Substitutions in a minibinder against a Ceetrepovirus minor tail protein

A phenylalanine on a target helix stood out among the mostly aliphatic side chains of the site studied on the minor tail protein of Ceetrepovirus. The sequence used may represent one domain of that protein. No binding measurements entered this work; every structure and effect was predicted.

Target sequence: MNIEIREADGFEPDGAPYWKAGNSNPRVVARDGGIYFVDIPLPVKDTETAREVFSASLSAAAFLQRDGDL

Starting binder, 91 residues: SAETLTIDLDFLAALIEEVDDADEDPDEADVDELDDVLDRLDEDDSPEDRRRALALMFRILSYPPKSGGGNKKIVRLMVKYLNIIRRRAAQ

The two are predicted to dock like this:
Amino acid sequence: MNIEIREADGFEPDGAPYWKAGNSNPRVVARDGGIYFVDIPLPVKDTETAREVFSASLSAAAFLQRDGDL
Amino acid sequence: SAETLTIDLDFLAALIEEVDDADEDPDEADVDELDDVLDRLDEDDSPEDRRRALALMFRILSYPPKSGGGNKKIVRLMVKYLNIIRRRAAQ
């Protein structure tokens, strides 16, 4: 099964990039060297959401690595 | 541009049920175990360590810290994971 590490889907009002983790509002935000979840139902209860959260989180981590926030 | 990783996610359904049933939040021991698993994976690639790393990352991600400070530790470990997988894909 493939997971995509991808470019940001958009930006929060303050300029922080985000990656969608589901339909509509669920997303992962990279800010201040950390990963933040917005509107993600926790704990995650289905495999499709889990895949999307994982893909978005890995994409955010990859962004933070490139931005020098290790 | 996109980077595609092949990851075995078929076991995620079982992990989700285990996390959903657990009463305990992840703690520093889970973070330390993930770091140890990643060290083993970096040294000797195995399907068991790949799955254990994914399980621990998913467990930690499913219970983000209320303060936000702990998100930085998971980021470093996720980057460590990515670097291992990227290096092996390049071989």
């Amino acid at each position: 099964m493939n997971i995509e590490i991808r470019e940001a889907d958009g930006f929060e009002p303050d300029g922080a990039p985000y990656w969608k983790a589901g339909n509509s509002n669920p997303r992962v935000v990279a800010r201040d060297g950390g990963i933040y979840f917005v509107d993600i139902p926790l704990p995650v209860k289905d495999t499709e959401t889990a895949r999307e959260v994982f893909s978005a989180s890995l994409s955010a981590a990859a962004f933070l690595q490139r931005d020098g926030d290790l | 541009s996109a980077e595609t990783l092949t990851i075995d996610l078929d076991f995620l359904a079982a992990l989700i049920e285990e996390v959903d049933d657990a009463d305990e939040d992840p703690d520093e021991a889970d973070v330390d175990e993930l770091d140890d698993v990643l060290d083993r994976l970096d040294e000797d690639d195995s399907p068991e360590d790949r799955r254990r790393a994914l399980a621990l990352m998913f467990r930690i991600l499913s219970y983000p810290p209320k303060s936000g400070g702990g998100n930085k530790k998971i980021v470093r470990l996720m980057v460590k994971y990515l670097n291992i997988i990227r290096r092996r894909a390049a071989q």

That phenylalanine, F54, shared a helical face with target A50, S57, L58 and A61. The binder laid three helices against the site and paired its first strand with target residues M1 to I5. Each design was made from, and compared with, the best design so far, termed the baseline.

Design 1. L9G removed a leucine in the binder's first helix that touched target M1 and R51. The modelled interface after L9G was plausibly more stable, and this design became the baseline. G9 made no steady contact, but binder L12 reached target M1 and binder K72 hydrogen-bonded to the backbone of target D32. Removing the side chain may have let the helix settle more favorably, although binder A2 and L5 lost some packing.

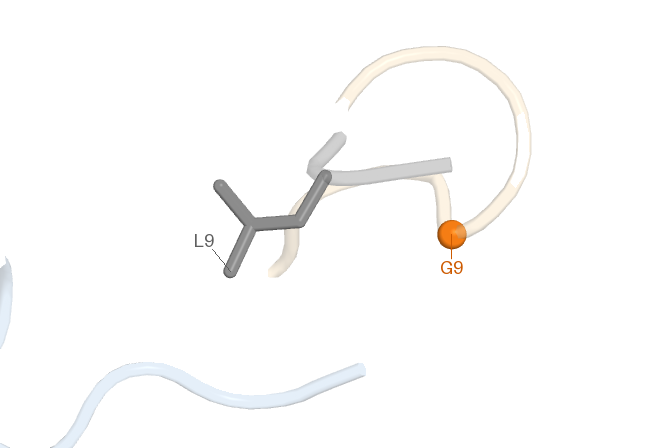
L9G with the old binder laid onto the new pose, the old side chain gray and the new residue orange; target residues, blue in the close-ups, are too distant to appear here. These views use one predicted model apiece and draw its polar contacts as dashes; the text counts only contacts that most of the models share.

Design 2. M78F and R86K altered the binder's fourth helix, where M78 lay against target S57, L58 and A61, and R86 hydrogen-bonded to target Q65. With both, the binder was expected to bind far less tightly. No reliable binding arrangement emerged. A rigid ring or the shorter lysine might have disturbed the helix's fit, but their effects could not be separated.

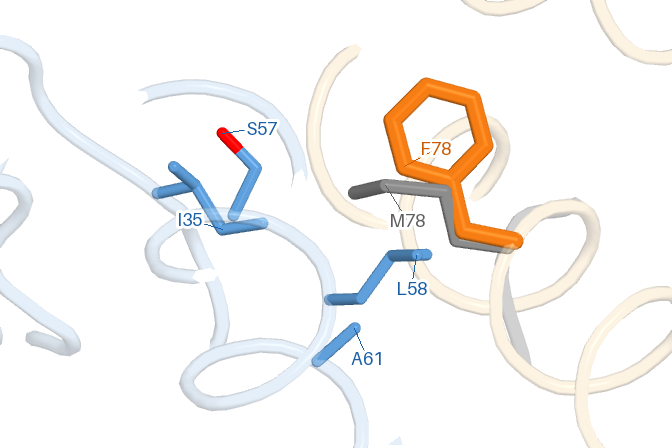
M78F with target I35, S57, L58 and A61.

Design 3. L5K changed a binder strand residue whose backbone paired with target I3. V75M changed a fourth-helix valine seated among target G34, I35, A61, L64 and L70. Incorporating both was predicted to reduce affinity sharply. The model could not place the binder with confidence. A charge beside the hydrophobic target strand, a long side chain in a confined pocket, or both may have been responsible.

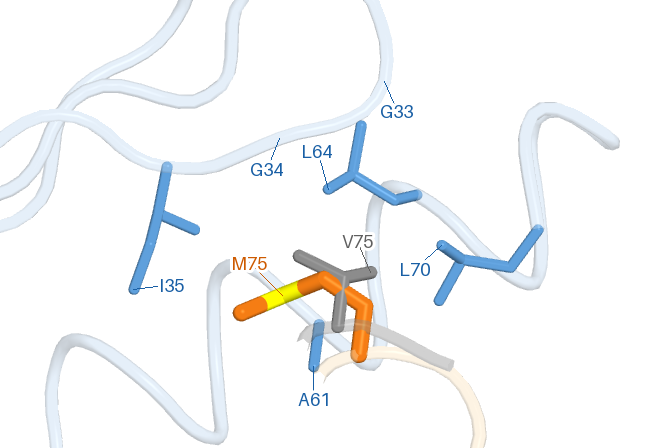
V75M with target G33, G34, I35, A61, L64 and L70.

Design 4. A2N replaced an alanine near the binder's N-terminus that grazed target E4 and I5, and R86Q replaced the arginine bonded to target Q65. Predicted binding deteriorated greatly versus the baseline. Binder N2 only brushed target I5 and R6, and Q86 had no steady partner. Loss of the arginine's hydrogen bond was a plausible cause, though A2N could not be excluded.

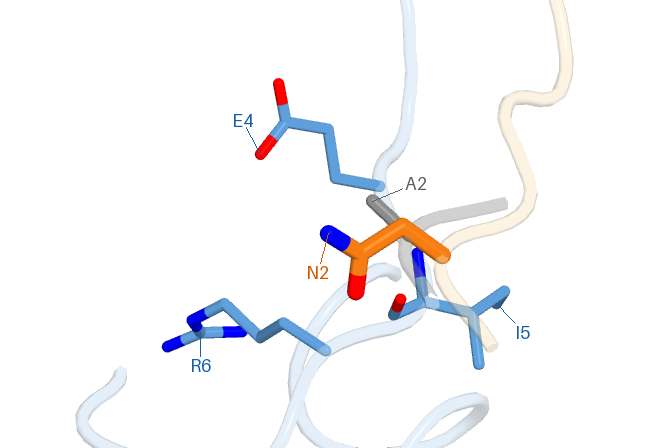
A2N with target E4, I5 and R6.

Design 5. L5I exchanged the binder strand leucine paired with target I3 for its isomer. The model expected binding to hold, and the baseline was retained. The backbone hydrogen bond persisted, as would be expected of a hydrophobic, β-branched residue well suited to a strand.

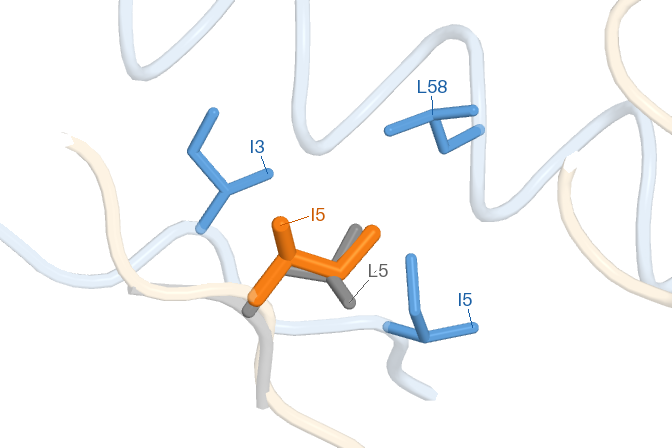
L5I with target I3, I5 and L58.

Design 6. I16V shortened a first-helix residue that touched target K45, D46, T47 and A50. N71R lengthened a binder loop residue that hardly reached target I35. The modelled interface was plausibly more stable, and both substitutions entered the baseline. V16 kept its contacts except A50, while R71 hydrogen-bonded to the backbone of target I35 and lay against target Y36. Arginine's reach may have anchored the loop to this strand, but neither substitution was tested alone.

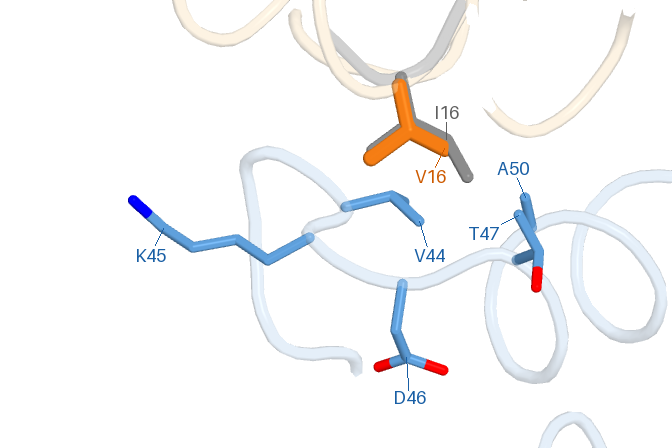
I16V with target V44, K45, D46, T47 and A50.

Design 7. I74V trimmed a fourth-helix residue that had no persistent contact with the target. With I74V, the binder was expected to bind about as tightly, and the substitution was not kept. V74 also stayed clear of the target, so the missing methyl group probably mattered little.

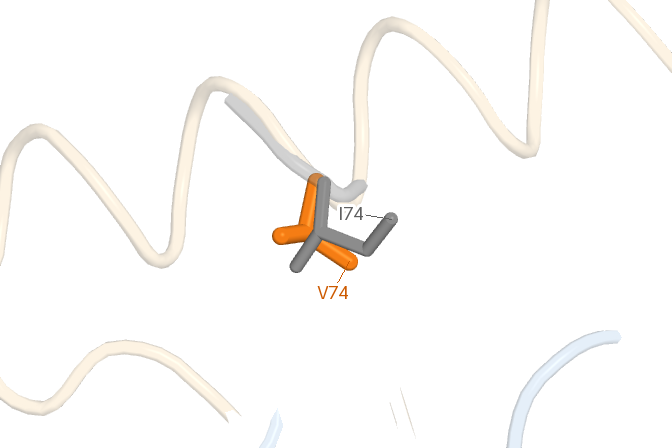
I74V, with no target residue near enough to draw.

Design 8. F58W and L61F enlarged two residues of the binder's third helix. F58 had touched target V44, A50 and F54, and L61 target F37, F54 and S57. Incorporating the pair was predicted to reduce affinity. Both kept those partners and W58 added target V53, but binder L12, V16 and Y63 lost target R51, T47 and P43, respectively. The larger rings may have displaced the surrounding binder surface.

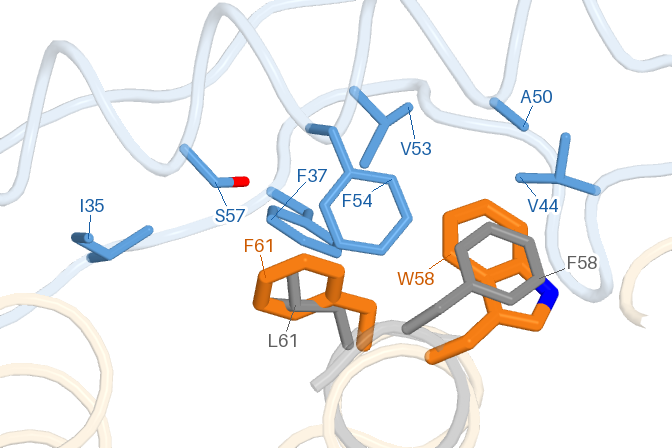
L61F and F58W with target I35, F37, V44, A50, V53, F54 and S57.

Design 9. T6S removed a methyl group from a binder strand residue that hydrogen-bonded to target N2. Predicted binding held steady versus the baseline, which stayed in place. S6 only skimmed target M1 and N2, suggesting that the threonine's hydrogen bond contributed little.

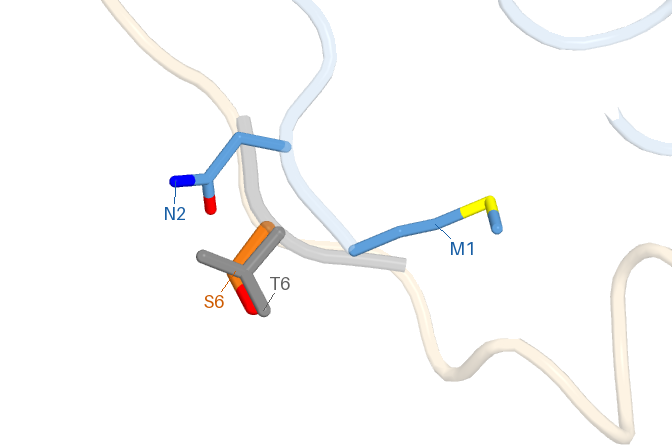
T6S with target M1 and N2.

Design 10. Y63S replaced a binder loop tyrosine that rested against target P43. The model expected binding to fall steeply. S63 made no lasting contact. Aromatic rings stack well on proline, but that contact alone seemed too modest to explain the loss; the tyrosine may also have supported the binder's own loop.

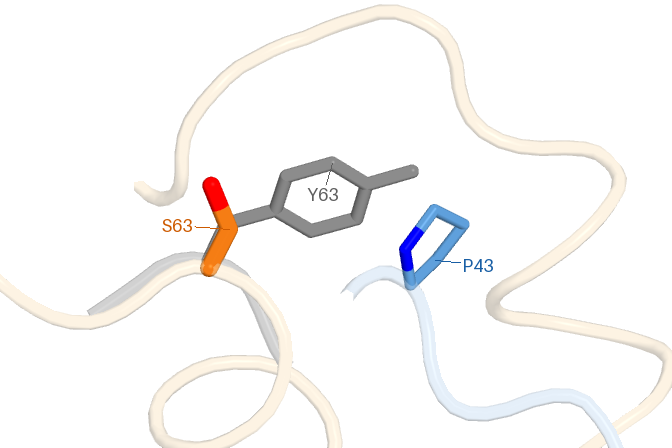
Y63S with target P43.

Design 11. V75L enlarged the binder valine among target G34, I35, A61, L64 and L70, and L82M replaced a fourth-helix leucine touching target L58 and A62. The modelled interface was plausibly much less stable. M82 added target I5, but L75 lost target L64 and binder M78 lost target A61. As in design 3, extra bulk at position 75 may have lifted the helix, although both designs carried a second substitution.

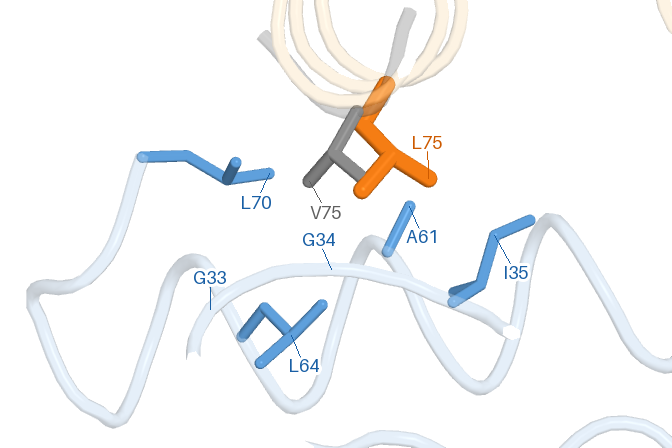
V75L with target G33, G34, I35, A61, L64 and L70.

Design 12. L61I reshaped the binder leucine against target F37, F54 and S57, and V75P placed proline in the pocket the valine had filled. With both, the binder was expected to bind more tightly, and this design became the baseline. I61 touched the target only lightly, while P75 kept all the valine's partners. Binder R71 now paired backbone to backbone with target I35 and contacted I35 and F37, although binder Y63 left target P43. Proline is often tolerated near the start of a helix and may have ordered the preceding loop, but the gain belonged to the pair.

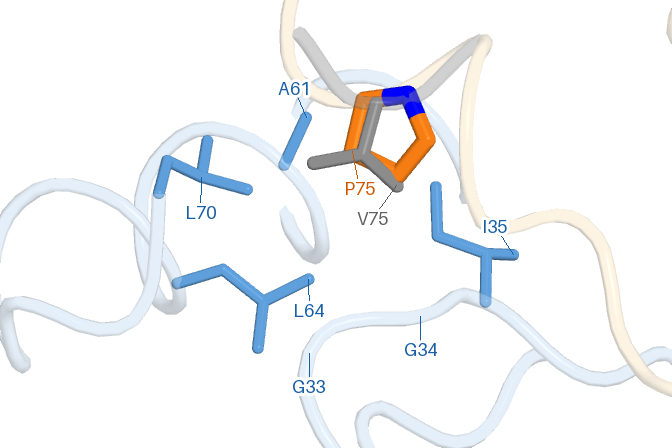
V75P with target G33, G34, I35, A61, L64 and L70.

Design 13. L12Y and V19F put aromatic rings on the binder's first helix. L12 had nestled against target M1, A50, R51 and F54, whereas V19 just reached target P43. Incorporating both was predicted to reduce affinity greatly. F19 met target V44, and Y12 touched target M1 and T47 but lost A50, R51 and F54. Binder R71 also lost its backbone pairing. Either ring may have been too large for the helix to keep its seat.

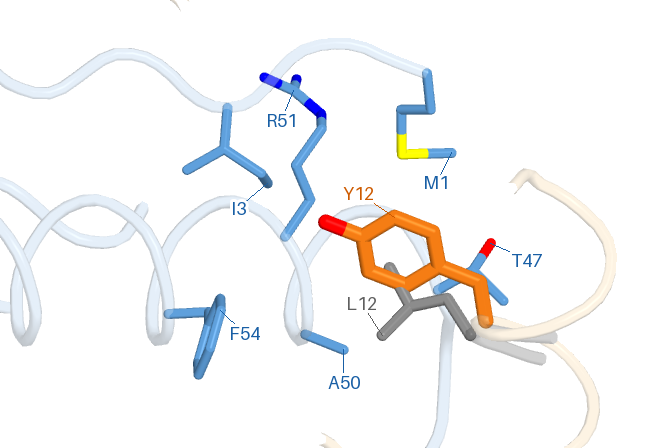
L12Y with target M1, I3, T47, A50, R51 and F54.

Design 14. P75A replaced the binder proline surrounded by target G34, I35, A61, L64 and L70. Predicted binding deteriorated versus the baseline. A75 retained only I35 and L70, and binder R71 lost its backbone pairing with target I35. Alanine probably underfilled the pocket and held the adjacent loop less firmly.

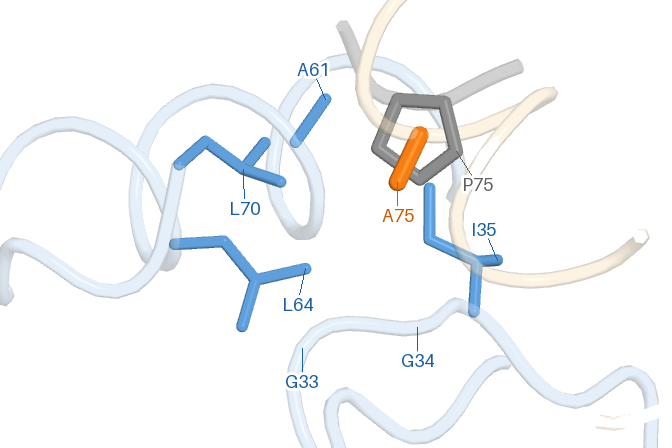
P75A with target G33, G34, I35, A61, L64 and L70.

Design 15. R50S removed a charged side chain, with no steady target partner, from the binder's third helix. The model expected binding to hold, and the substitution was not adopted. S50 likewise made no stable contact, consistent with a position outside the interface.

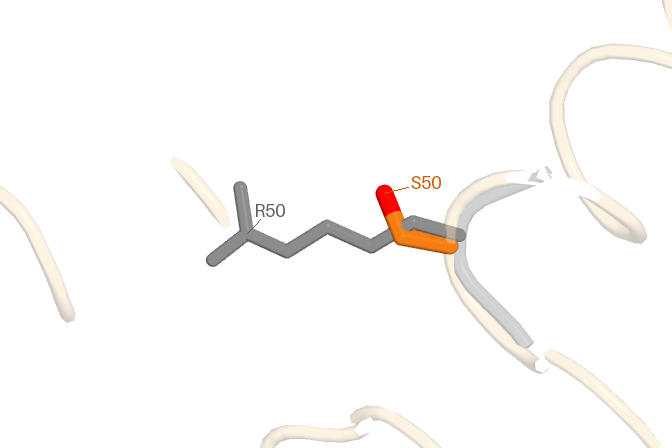
R50S, with no target residue within drawing range.

Design 16. S62V changed a third-helix serine that brushed target L42, P43 and V44. M78F again replaced the binder methionine, now lying across target F54, S57, L58 and A61. The modelled interface was plausibly far less stable. V62 engaged target V44, but binder F58 lost that partner, and F78 kept only S57 and L58. The branched valine may have crowded the target loop, though the ring's share was unresolved.

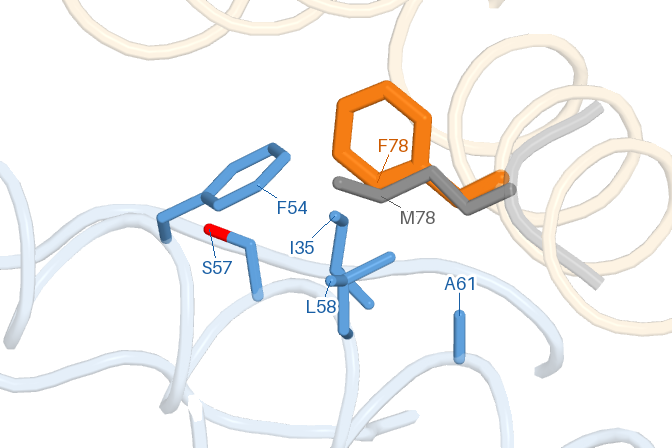
M78F with target I35, F54, S57, L58 and A61.

Design 17. E3L replaced a binder strand glutamate that lay against target I5 and paired with its backbone. S62T added a methyl group to the serine beside target L42 to V44. With these, the binder was expected to bind much less tightly. L3 preserved the glutamate's contacts and T62 met target V44, so the contacts did not explain the loss. Together with design 16, the result cast suspicion on β-branching at position 62.

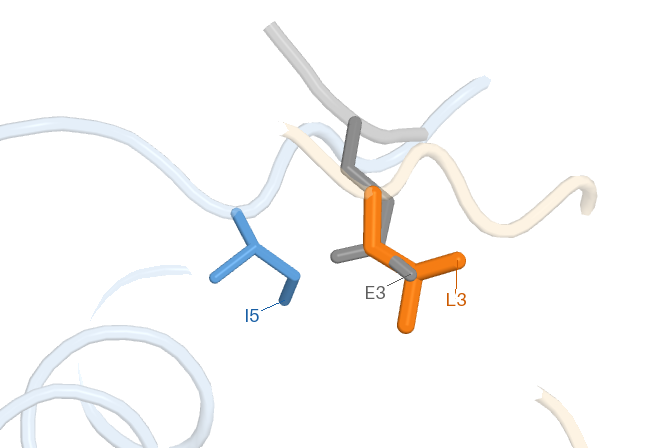
E3L with target I5.

Design 18. I7V shortened a binder strand residue that paired with target M1 and touched target I3. M78F once more replaced the methionine spanning target F54 to A61. Incorporating both was predicted to leave affinity about unchanged, and neither was kept. V7 preserved its contacts, F78 again lost target F54 and A61, and binder D21 formed a salt bridge with target K45. Phenylalanine was thus tolerable here, which pointed toward R86K and S62V in designs 2 and 16, unless I7V compensated for it.

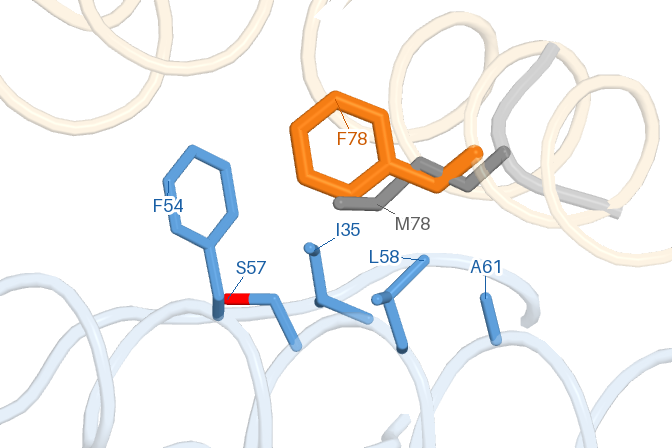
M78F, in the design carrying I7V, with target I35, F54, S57, L58 and A61.

Design 19. M57Q replaced a third-helix methionine that lightly touched target F54. Predicted binding deteriorated versus the baseline. Q57 sat more closely against F54, but binder L12, F58 and R71 lost packing with target A50, V44 and I35, respectively. A polar amide probably suited this hydrophobic setting less well than methionine.

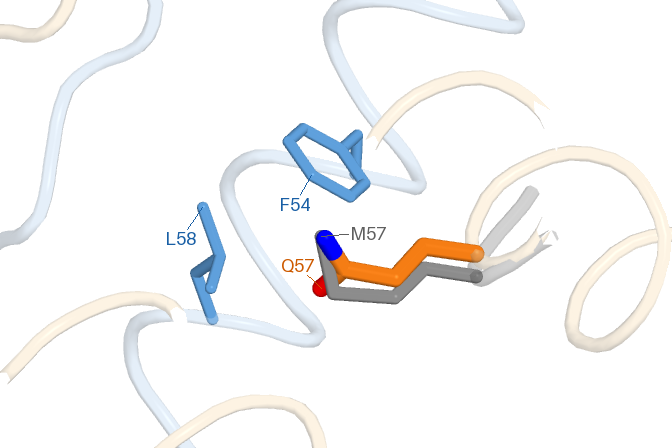
M57Q with target F54 and L58.

Design 12 was the best overall, carrying L9G, I16V, L61I, N71R and V75P. Its interface was modelled with confidence, and its predicted binding was far better than that of the starting binder.

Final binder: SAETLTIDGDFLAALVEEVDDADEDPDEADVDELDDVLDRLDEDDSPEDRRRALALMFRIISYPPKSGGGRKKIPRLMVKYLNIIRRRAAQ

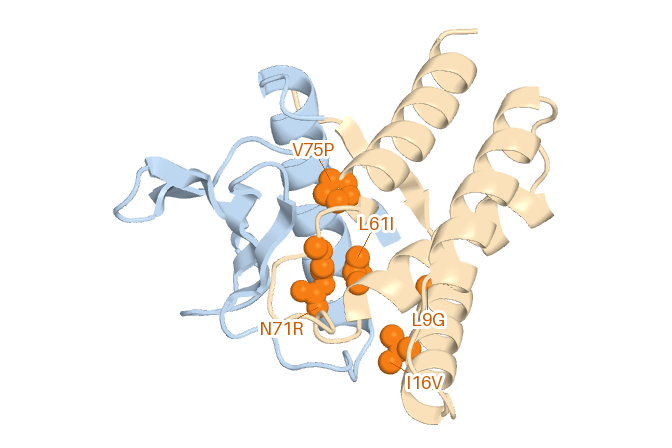
The final complex, with the target pale blue, the binder pale orange and side chains that differ from the start shown as orange spheres.

The predictions favored backbone pairing of binder residues 3, 5 and 7 with the target's first strand, where conservative side-chain changes were tolerated. Binder L12, F58 and M78 supplied hydrophobic cover around target F54, flanked by V16 against target K45 to T47, and V79 and L82 along the target helix. The pocket at target I35, A61, L64 and L70 was best served by a compact proline at binder position 75, with R71 against the neighboring target strand. Glycine was preferred to leucine at binder position 9.

The predictions argued against serine at binder position 63, glutamine at 57 and alanine at 75. Less certainly, because these came in pairs, they disfavored larger rings at 12, 19, 58 and 61, longer side chains at 75, β-branching at 62, lysine at 5 and replacement of R86. Overall, they favored snug, moderately sized hydrophobic side chains held between backbone hydrogen bonds to the target's strands.